User: Here are the two sequences.

Target, a DUF5678 domain-containing protein from a Candidatus Lokiarchaeota archaeon: MDILNELGVDENRLTEIVKIHDESIRWMYENKKEIQELYAGKFIAIYNNEVIANHVNKTILFNKLKEKYSPQEVEEIFIDFINPKGYILIL

Starting nanobody: QVQLVESGGGLVQSGDSLRLSCTASGRSIKYFYMGWYRQAPGKRRELVADISPGGTTNYADSVKGRFTISRDNTKDTVYLQMNSLKPEDTAVYYCNARLTALNLDYWGKGTQVTVSS

Here is the predicted structure of the unmutated complex.
């Protein structure tokens, strides 16, 4: 049983969304050093080759996106966590 | 609901290699952003490597050049080839599957990797 059938999602739409996310991922990796410097330890939201929002808490970030963007746009936004640069938390 | 099962962990010596596998049961991973994370005692979970549905990869600086992530969508499996292992690689390794368009985020139970000097 495919997850698409279980959730009732249009396969053509999902394929389009994945392509948009792949573009954002490629852009993020091309700009990895700058993104790491600016957003280490945070979740970021990427849309149209730009970091459009960030927050330390993923749920808060997502809720803020839903307040500002349409449901269709939110589906196209890529969210990822940026590792802290060389930082080890003990405690 | 996606269930992720990791395997391939174990106890090895410094310089050895291990290959981790993560298989999604009952569901296709075709559209999922797949990743490996690790957590050592007293530390937070950190990204090790991830791979997009289209095959674009990313690695933590500490493992770049030593670890390779790959996916086989026909087997709904993601792999982590770990070469030149070091004691600091000791951790529980977790598989992650994300489909942010549908707000889906799944984690495996983890597999222990222990590297002795």
């Amino acid at each position: 049983m495919d997850i698409l059938n279980e959730l009732g999602v249009d396969e053509n739409r999902l394929t389009e969304i994945v392509k948009i996310h792949d573009e954002s991922i490629r852009w993020m990796y091309e700009n990895k050093k700058e993104i790491q410097e600016l957003y280490a330890g945070k979740f970021i939201a990427i849309y149209n080759n730009e970091v459009i929002a960030n927050h330390v808490n993923k749920t808060i970030l997502f809720n803020k996106l839903k307040e500002k963007y349409s449901p269709q746009e939110v589906e196209e936004i890529f969210i990822d966590f940026i590792n802290p640069k060389g930082y080890i938390l003990i405690l | 609901q996606v269930q992720l099962v990791e395997s391939g962990g174990g106890l090895v010596q410094s310089g050895d290699s291990l290959r981790l596998s993560c298989t999604a049961s009952g569901r296709s991973i075709k559209y999922f952003y797949m990743g490996w994370y690790r957590q050592a005692p007293g530390k937070r979970r950190e990204l090790v490597a991830d791979i997009s549905p289209g095959g674009t990869t990313n690695y933590a600086d500490s493992v770049k050049g030593r670890f390779t992530i790959s996916r086989d969508n026909t087997k709904d499996t993601v792999y982590l080839q770990m070469n030149s292992l070091k004691p600091e690689d000791t951790a529980v390794y977790y598989c992650n599957a994300r489909l942010t368009a549908l707000n889906l985020d799944y984690w495996g139970k983890g597999t222990q990797v222990t590297v002795s000097s």

Where does the nanobody sit?

Advisor: Its binding loops, the CDRs, cover a helical face that includes target Leu14, Val18, Asp22, Ile25 and Tyr29, and reach a strand bearing Phe78 and Asp80. Numbering is sequential along each chain, not an antibody scheme. All structures and binding effects here are predicted by computation, and none is measured.

User: What happens with p.Tyr59His in the binder's CDR2 and p.Ala101Asp in CDR3?

Advisor: The mutant ranks worse than the start. Tyr59's backbone originally hydrogen-bonds to target Lys32, and Ala101 rests against target Ile17 and Glu75. The mutant has no reliable pose. Asp101 might repel Glu75, but neither mutation is tested alone.

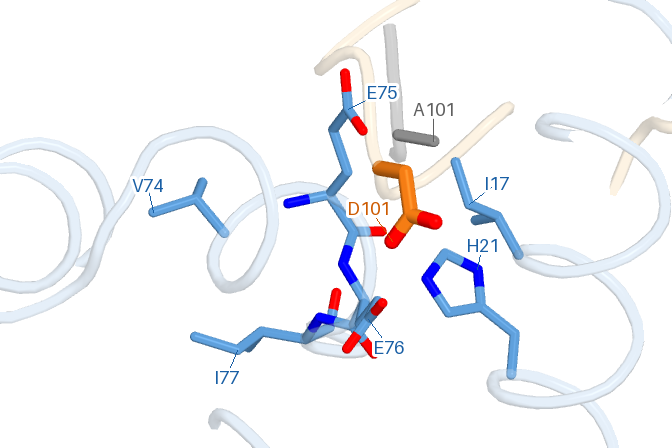
p.Ala101Asp overlaid on the starting pose near Ile17 and Glu75, with the old side chain gray, the new one orange and target residues blue. Only one of the repeated predictions is pictured each time, with dashes for its possible hydrogen bonds; the discussion ignores those that don't recur across predictions.

User: What about p.Ser52Asp with p.Thr57Arg, both in CDR2?

Advisor: This pair also ranks worse, and cannot be placed with confidence. In the start, Ser52 hydrogen-bonds to target Asp22 and Thr57 grazes target Tyr29. Setting one carboxylate against another is a plausible cause.

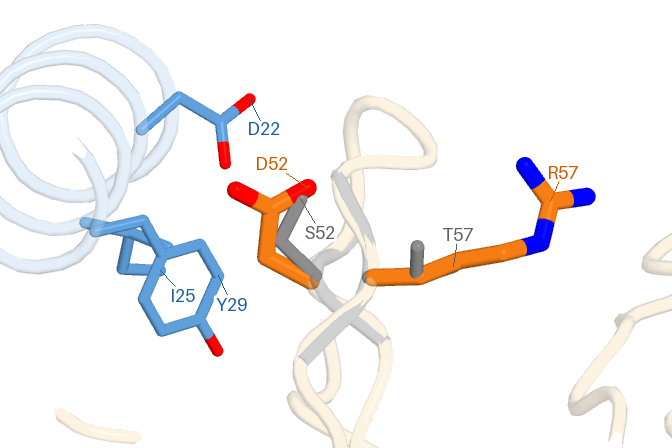
p.Ser52Asp and p.Thr57Arg overlaid on the starting pose near target Asp22 and Tyr29.

User: And p.Asn103Tyr with p.Leu104Gly in CDR3?

Advisor: The ranking hardly moves, so the start stays. The pose shifts, position 103 trades target Phe62 for Leu7, and Gly104 gives up leucine's contact with target Ile3.

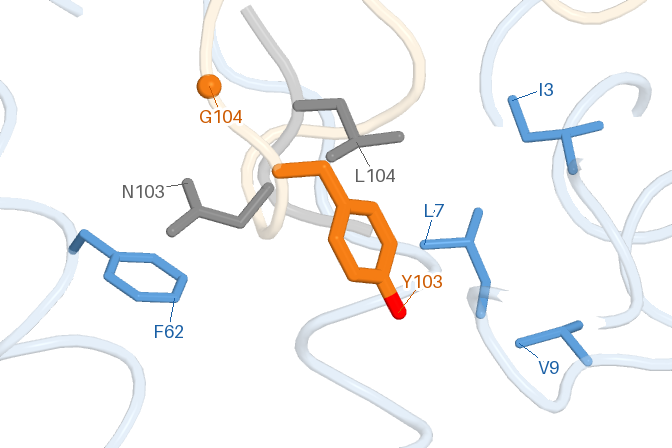
p.Asn103Tyr and p.Leu104Gly with target Ile3, Leu7 and Phe62.

User: How do p.Asn58Val in CDR2 and p.Ala101Asn fare?

Advisor: They rank worse. Valine's side chain cannot keep Asn58's hydrogen bond to target Lys32, and asparagine puts a polar group by target Ile17. Either could matter, but the pose is too uncertain to say.

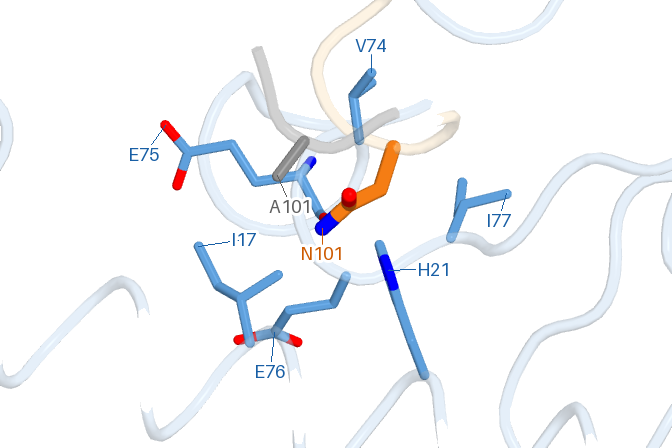
p.Ala101Asn overlaid on the starting pose near target Ile17 and Glu75.

User: What does p.Ala101Gln do alone?

Advisor: It ranks level with the start. In a shifted pose, Gln101 lies against target His21 instead of Ile17 and Glu75, so alanine seems not to be essential.

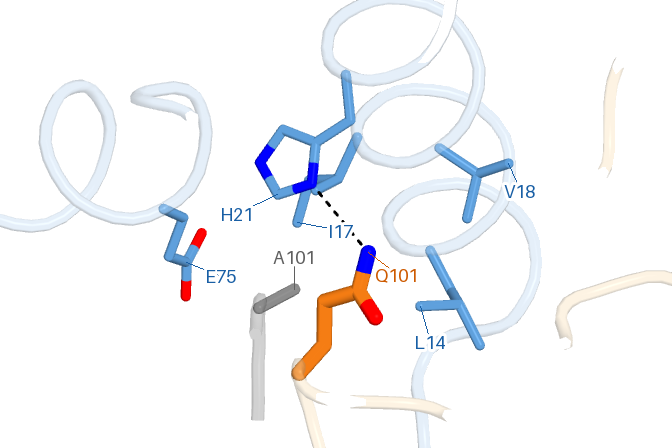
p.Ala101Gln with target Ile17, His21 and Glu75.

User: And p.Phe32Val in CDR1?

Advisor: Again the ranking is about the same. The smaller valine loses phenylalanine's contact with target Ile3, which suggests that contact is dispensable, though hydrogen bonds also rearrange elsewhere.

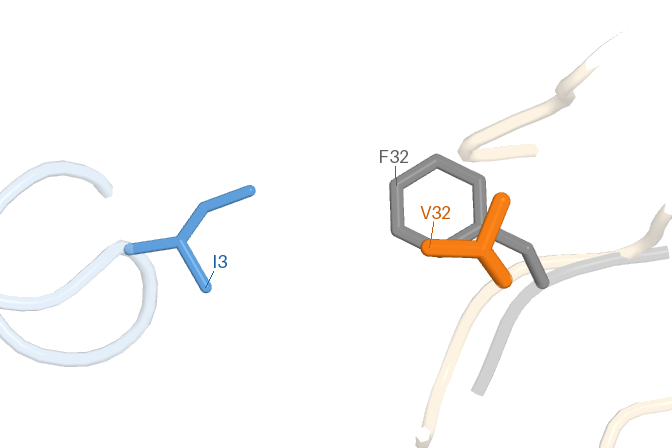
p.Phe32Val with target Ile3.

User: What about p.Ser52Asn with p.Leu102Gly in CDR3?

Advisor: There is no real change. Asn52 only brushes target Asp22, and Gly102 loses most of leucine's packing on target Leu7 and Val9. A new hydrogen bond from binder Asn58 to target Tyr29 may compensate.

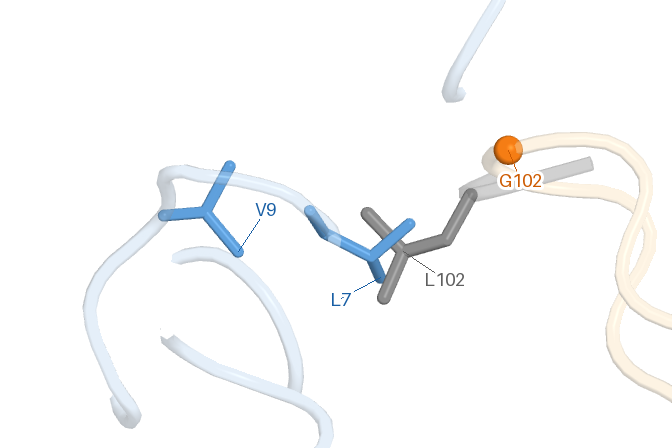
p.Leu102Gly with target Leu7 and Val9.

User: How about p.Gly26Ile and p.Tyr31Met in CDR1?

Advisor: This mutant ranks better and becomes the best design so far. Position 26 makes no lasting target contact either way. Met31 drops tyrosine's hydrogen bond to target Glu11, keeps Leu14 and Val18, and adds Thr15. Flexible, nonpolar methionine may suit this patch, although Ile26 could contribute indirectly.

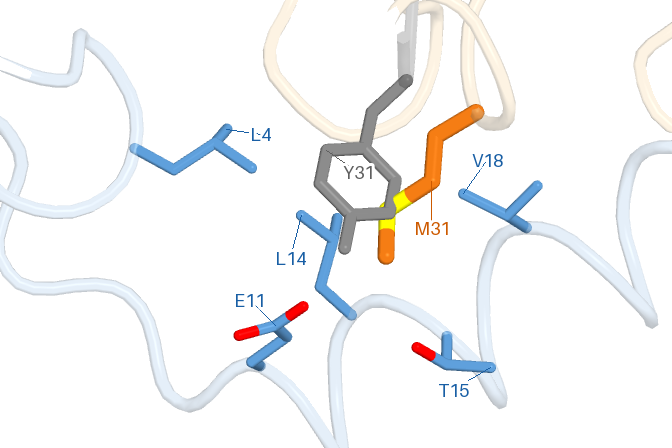
p.Tyr31Met with target Glu11, Leu14, Thr15 and Val18.

User: What does p.Tyr33Arg in CDR1 do on that background?

Advisor: It ranks far better and is carried forward. Tyr33 packs against target Ile25 and hydrogen-bonds to Tyr29. Arg33 keeps the hydrogen bond and takes over the salt bridge to target Asp80 from binder Arg98. The positive charge is probably better placed here.

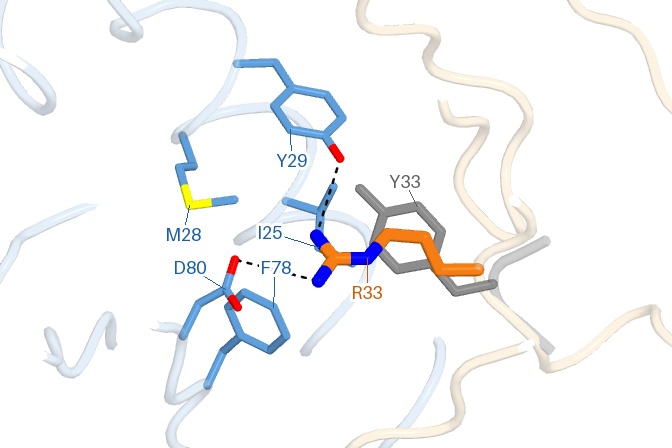
p.Tyr33Arg with target Ile25, Tyr29 and Asp80.

User: And adding p.Thr56Asn in CDR2 with p.Thr100Ala in CDR3?

Advisor: The pair ranks better, giving a new best design so far. Asn56 keeps threonine's packing on target Arg26 and Tyr29 and adds a hydrogen bond to Asp22. Position 100 still touches target Phe78, while binder Arg33 swaps its bond to target Tyr29 for packing on Ile25. The Asp22 bond may help, but the mutations' effects are not separated.

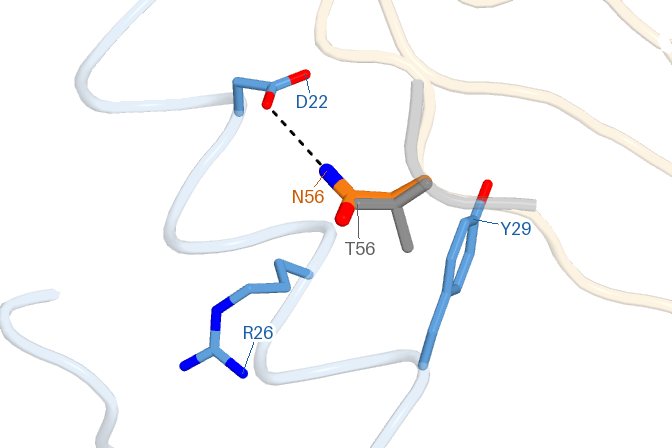
p.Thr56Asn with target Asp22, Arg26 and Tyr29.

User: What if p.Asn56Trp follows?

Advisor: It ranks about the same, so Asn56 stays. Tryptophan can also donate a hydrogen bond, and it keeps the same contacts with target Asp22, Arg26 and Tyr29. Its extra bulk apparently adds little.

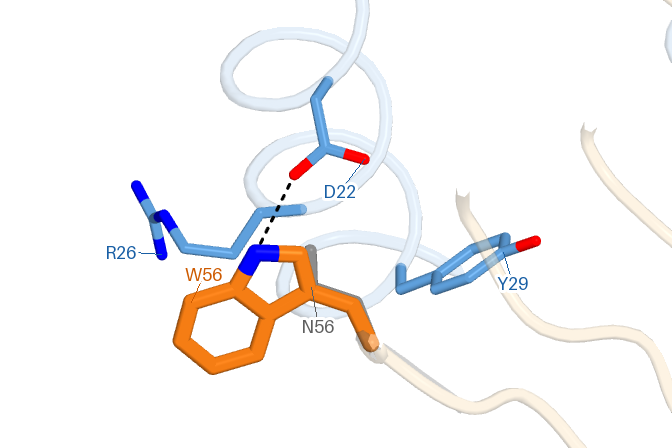
p.Asn56Trp with target Asp22, Arg26 and Tyr29.

User: What about p.Asp50Leu with p.Ser52Asp in CDR2?

Advisor: That ranks far worse than the best design so far. Leu50 loses aspartate's hydrogen bond to target Tyr29 and scarcely reaches it. Asp52 replaces serine's bond to target Asp22 with a nearby like charge, and binder Arg45 lets go of target Ile88. Repulsion would fit both Asp52 mutants, though each carries another mutation.

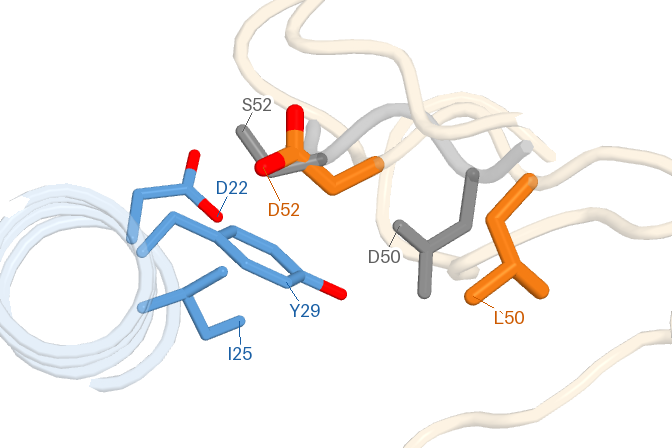
p.Ser52Asp and p.Asp50Leu with target Asp22, Ile25 and Tyr29.

User: And p.Ser52Tyr with p.Leu102His?

Advisor: Far worse is how this one ranks too. Tyr52 leaves target Asp22 for Phe78 and Asp80, and position 102 moves from target Leu14 to Leu7 and Val9. The pose shifts, separating binder Met31 from target Val18. Tyrosine may be too large for serine's place.

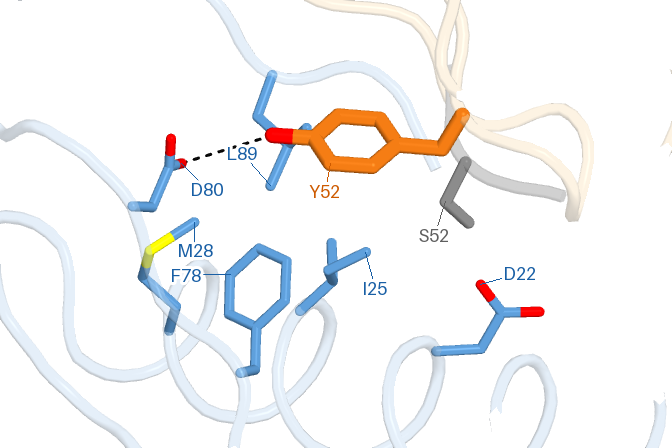
p.Ser52Tyr with target Asp22, Ile25, Phe78 and Asp80.

User: How does p.Tyr59Phe compare?

Advisor: It ties, roughly, with the best design so far. The hydrogen bond to target Lys32 comes from the backbone, so it survives removal of the hydroxyl.

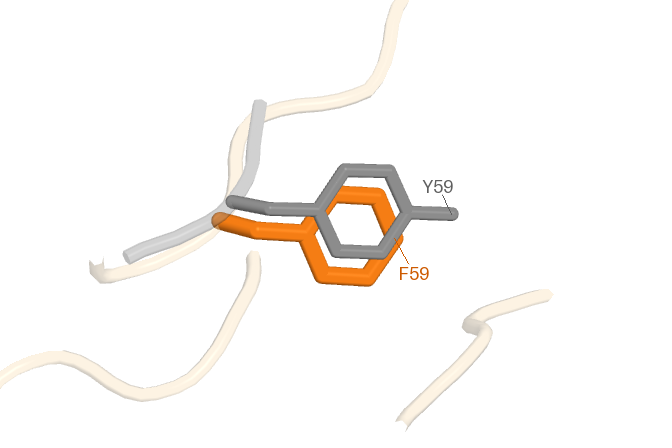
p.Tyr59Phe, with no target residue close enough to be drawn.

User: What about p.Pro53Arg with p.Asn56Ile in CDR2?

Advisor: Together they rank far worse. Arg53 still touches target Val18, but Ile56 only packs against target Asp22, without a hydrogen bond. Losing that bond, or proline's rigidity in the loop, could explain the drop.

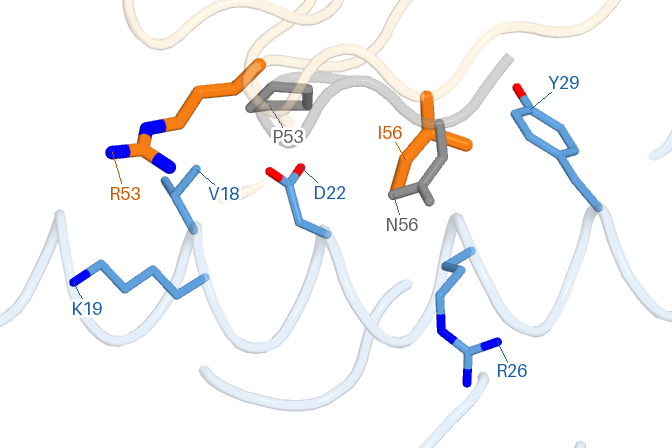
p.Asn56Ile and p.Pro53Arg with target Val18, Asp22, Arg26 and Tyr29.

User: And p.Arg33His?

Advisor: Histidine ranks worse. It packs on target Ile25 and hydrogen-bonds to Tyr29, much as tyrosine does, but the salt bridge to Asp80 is gone. Being shorter and mostly neutral, it probably cannot stand in for arginine.

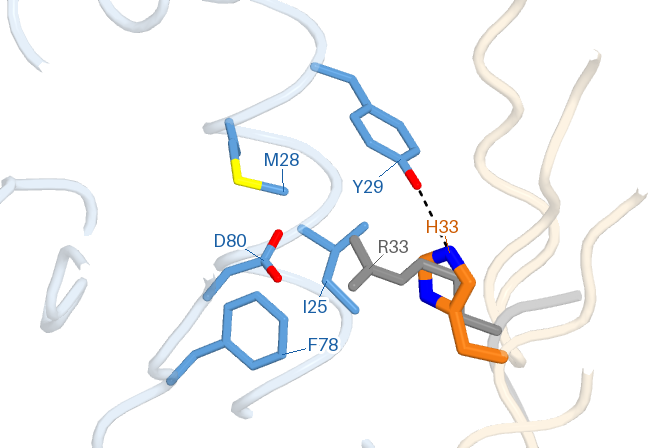
p.Arg33His with target Ile25, Tyr29 and Asp80.

User: What do p.Met31Phe and p.Tyr59Glu do?

Advisor: They leave the ranking essentially unchanged and are not kept. Phe31 extends methionine's contacts to target Leu4 and Glu11, and Glu59 retains the backbone bond to target Lys32. Touching more of the target brings no evident gain in this pair.

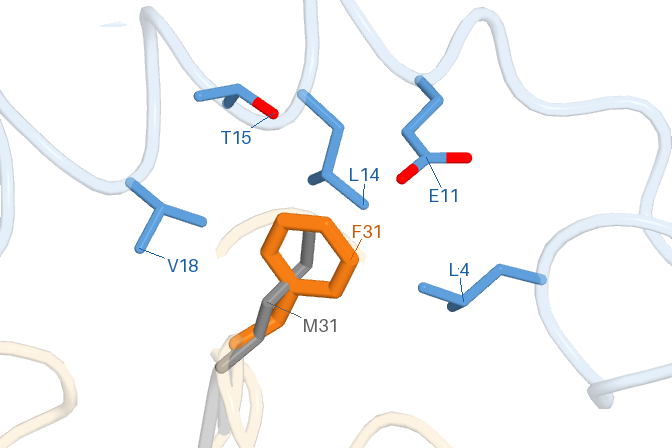
p.Met31Phe with target Leu4, Glu11, Leu14, Thr15 and Val18.

User: Which design is best overall?

Advisor: The one with p.Gly26Ile, p.Tyr31Met, p.Tyr33Arg, p.Thr56Asn and p.Thr100Ala. It ranks far better than the start, and its interface is predicted with confidence.

Its sequence: QVQLVESGGGLVQSGDSLRLSCTASIRSIKMFRMGWYRQAPGKRRELVADISPGGNTNYADSVKGRFTISRDNTKDTVYLQMNSLKPEDTAVYYCNARLAALNLDYWGKGTQVTVSS

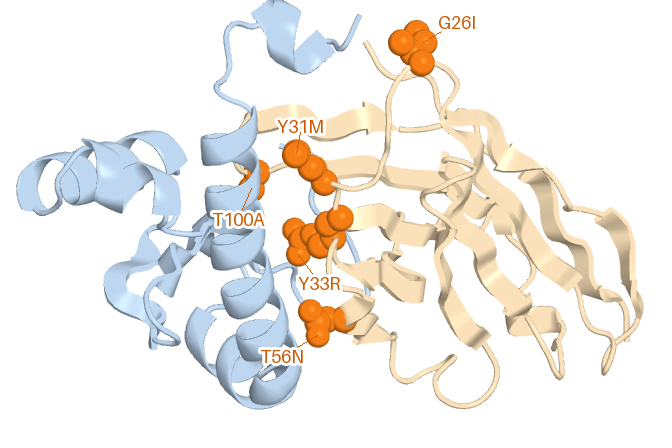
The final complex, with the target pale blue, the binder pale orange and side chains that differ from the start as orange spheres.

User: So what does this target want from a binder?

Advisor: Most clearly, the predictions favor arginine at binder position 33, pairing with target Asp80. They also favor a nonpolar side chain at 31 over target Leu14, Thr15 and Val18, and small, neutral hydrogen-bond donor Ser52 beside target Asp22. At 56, asparagine or tryptophan can bond to that same aspartate.

In the best model, binder Asp50 and Asn58 hold target Tyr29, Asn58 also bonds to Lys32, and Pro53 covers Val18. Framework Tyr37, Arg45 and Trp107 gather around target Ile88. Position 59 binds through its backbone and accepts phenylalanine or glutamate.

The predictions disfavor histidine at 33. More tentatively, since these appear only in pairs, they argue against aspartate or tyrosine at 52, aspartate or asparagine at 101, arginine at 53, and purely nonpolar replacements for the hydrogen-bonding side chains at 50, 56 and 58.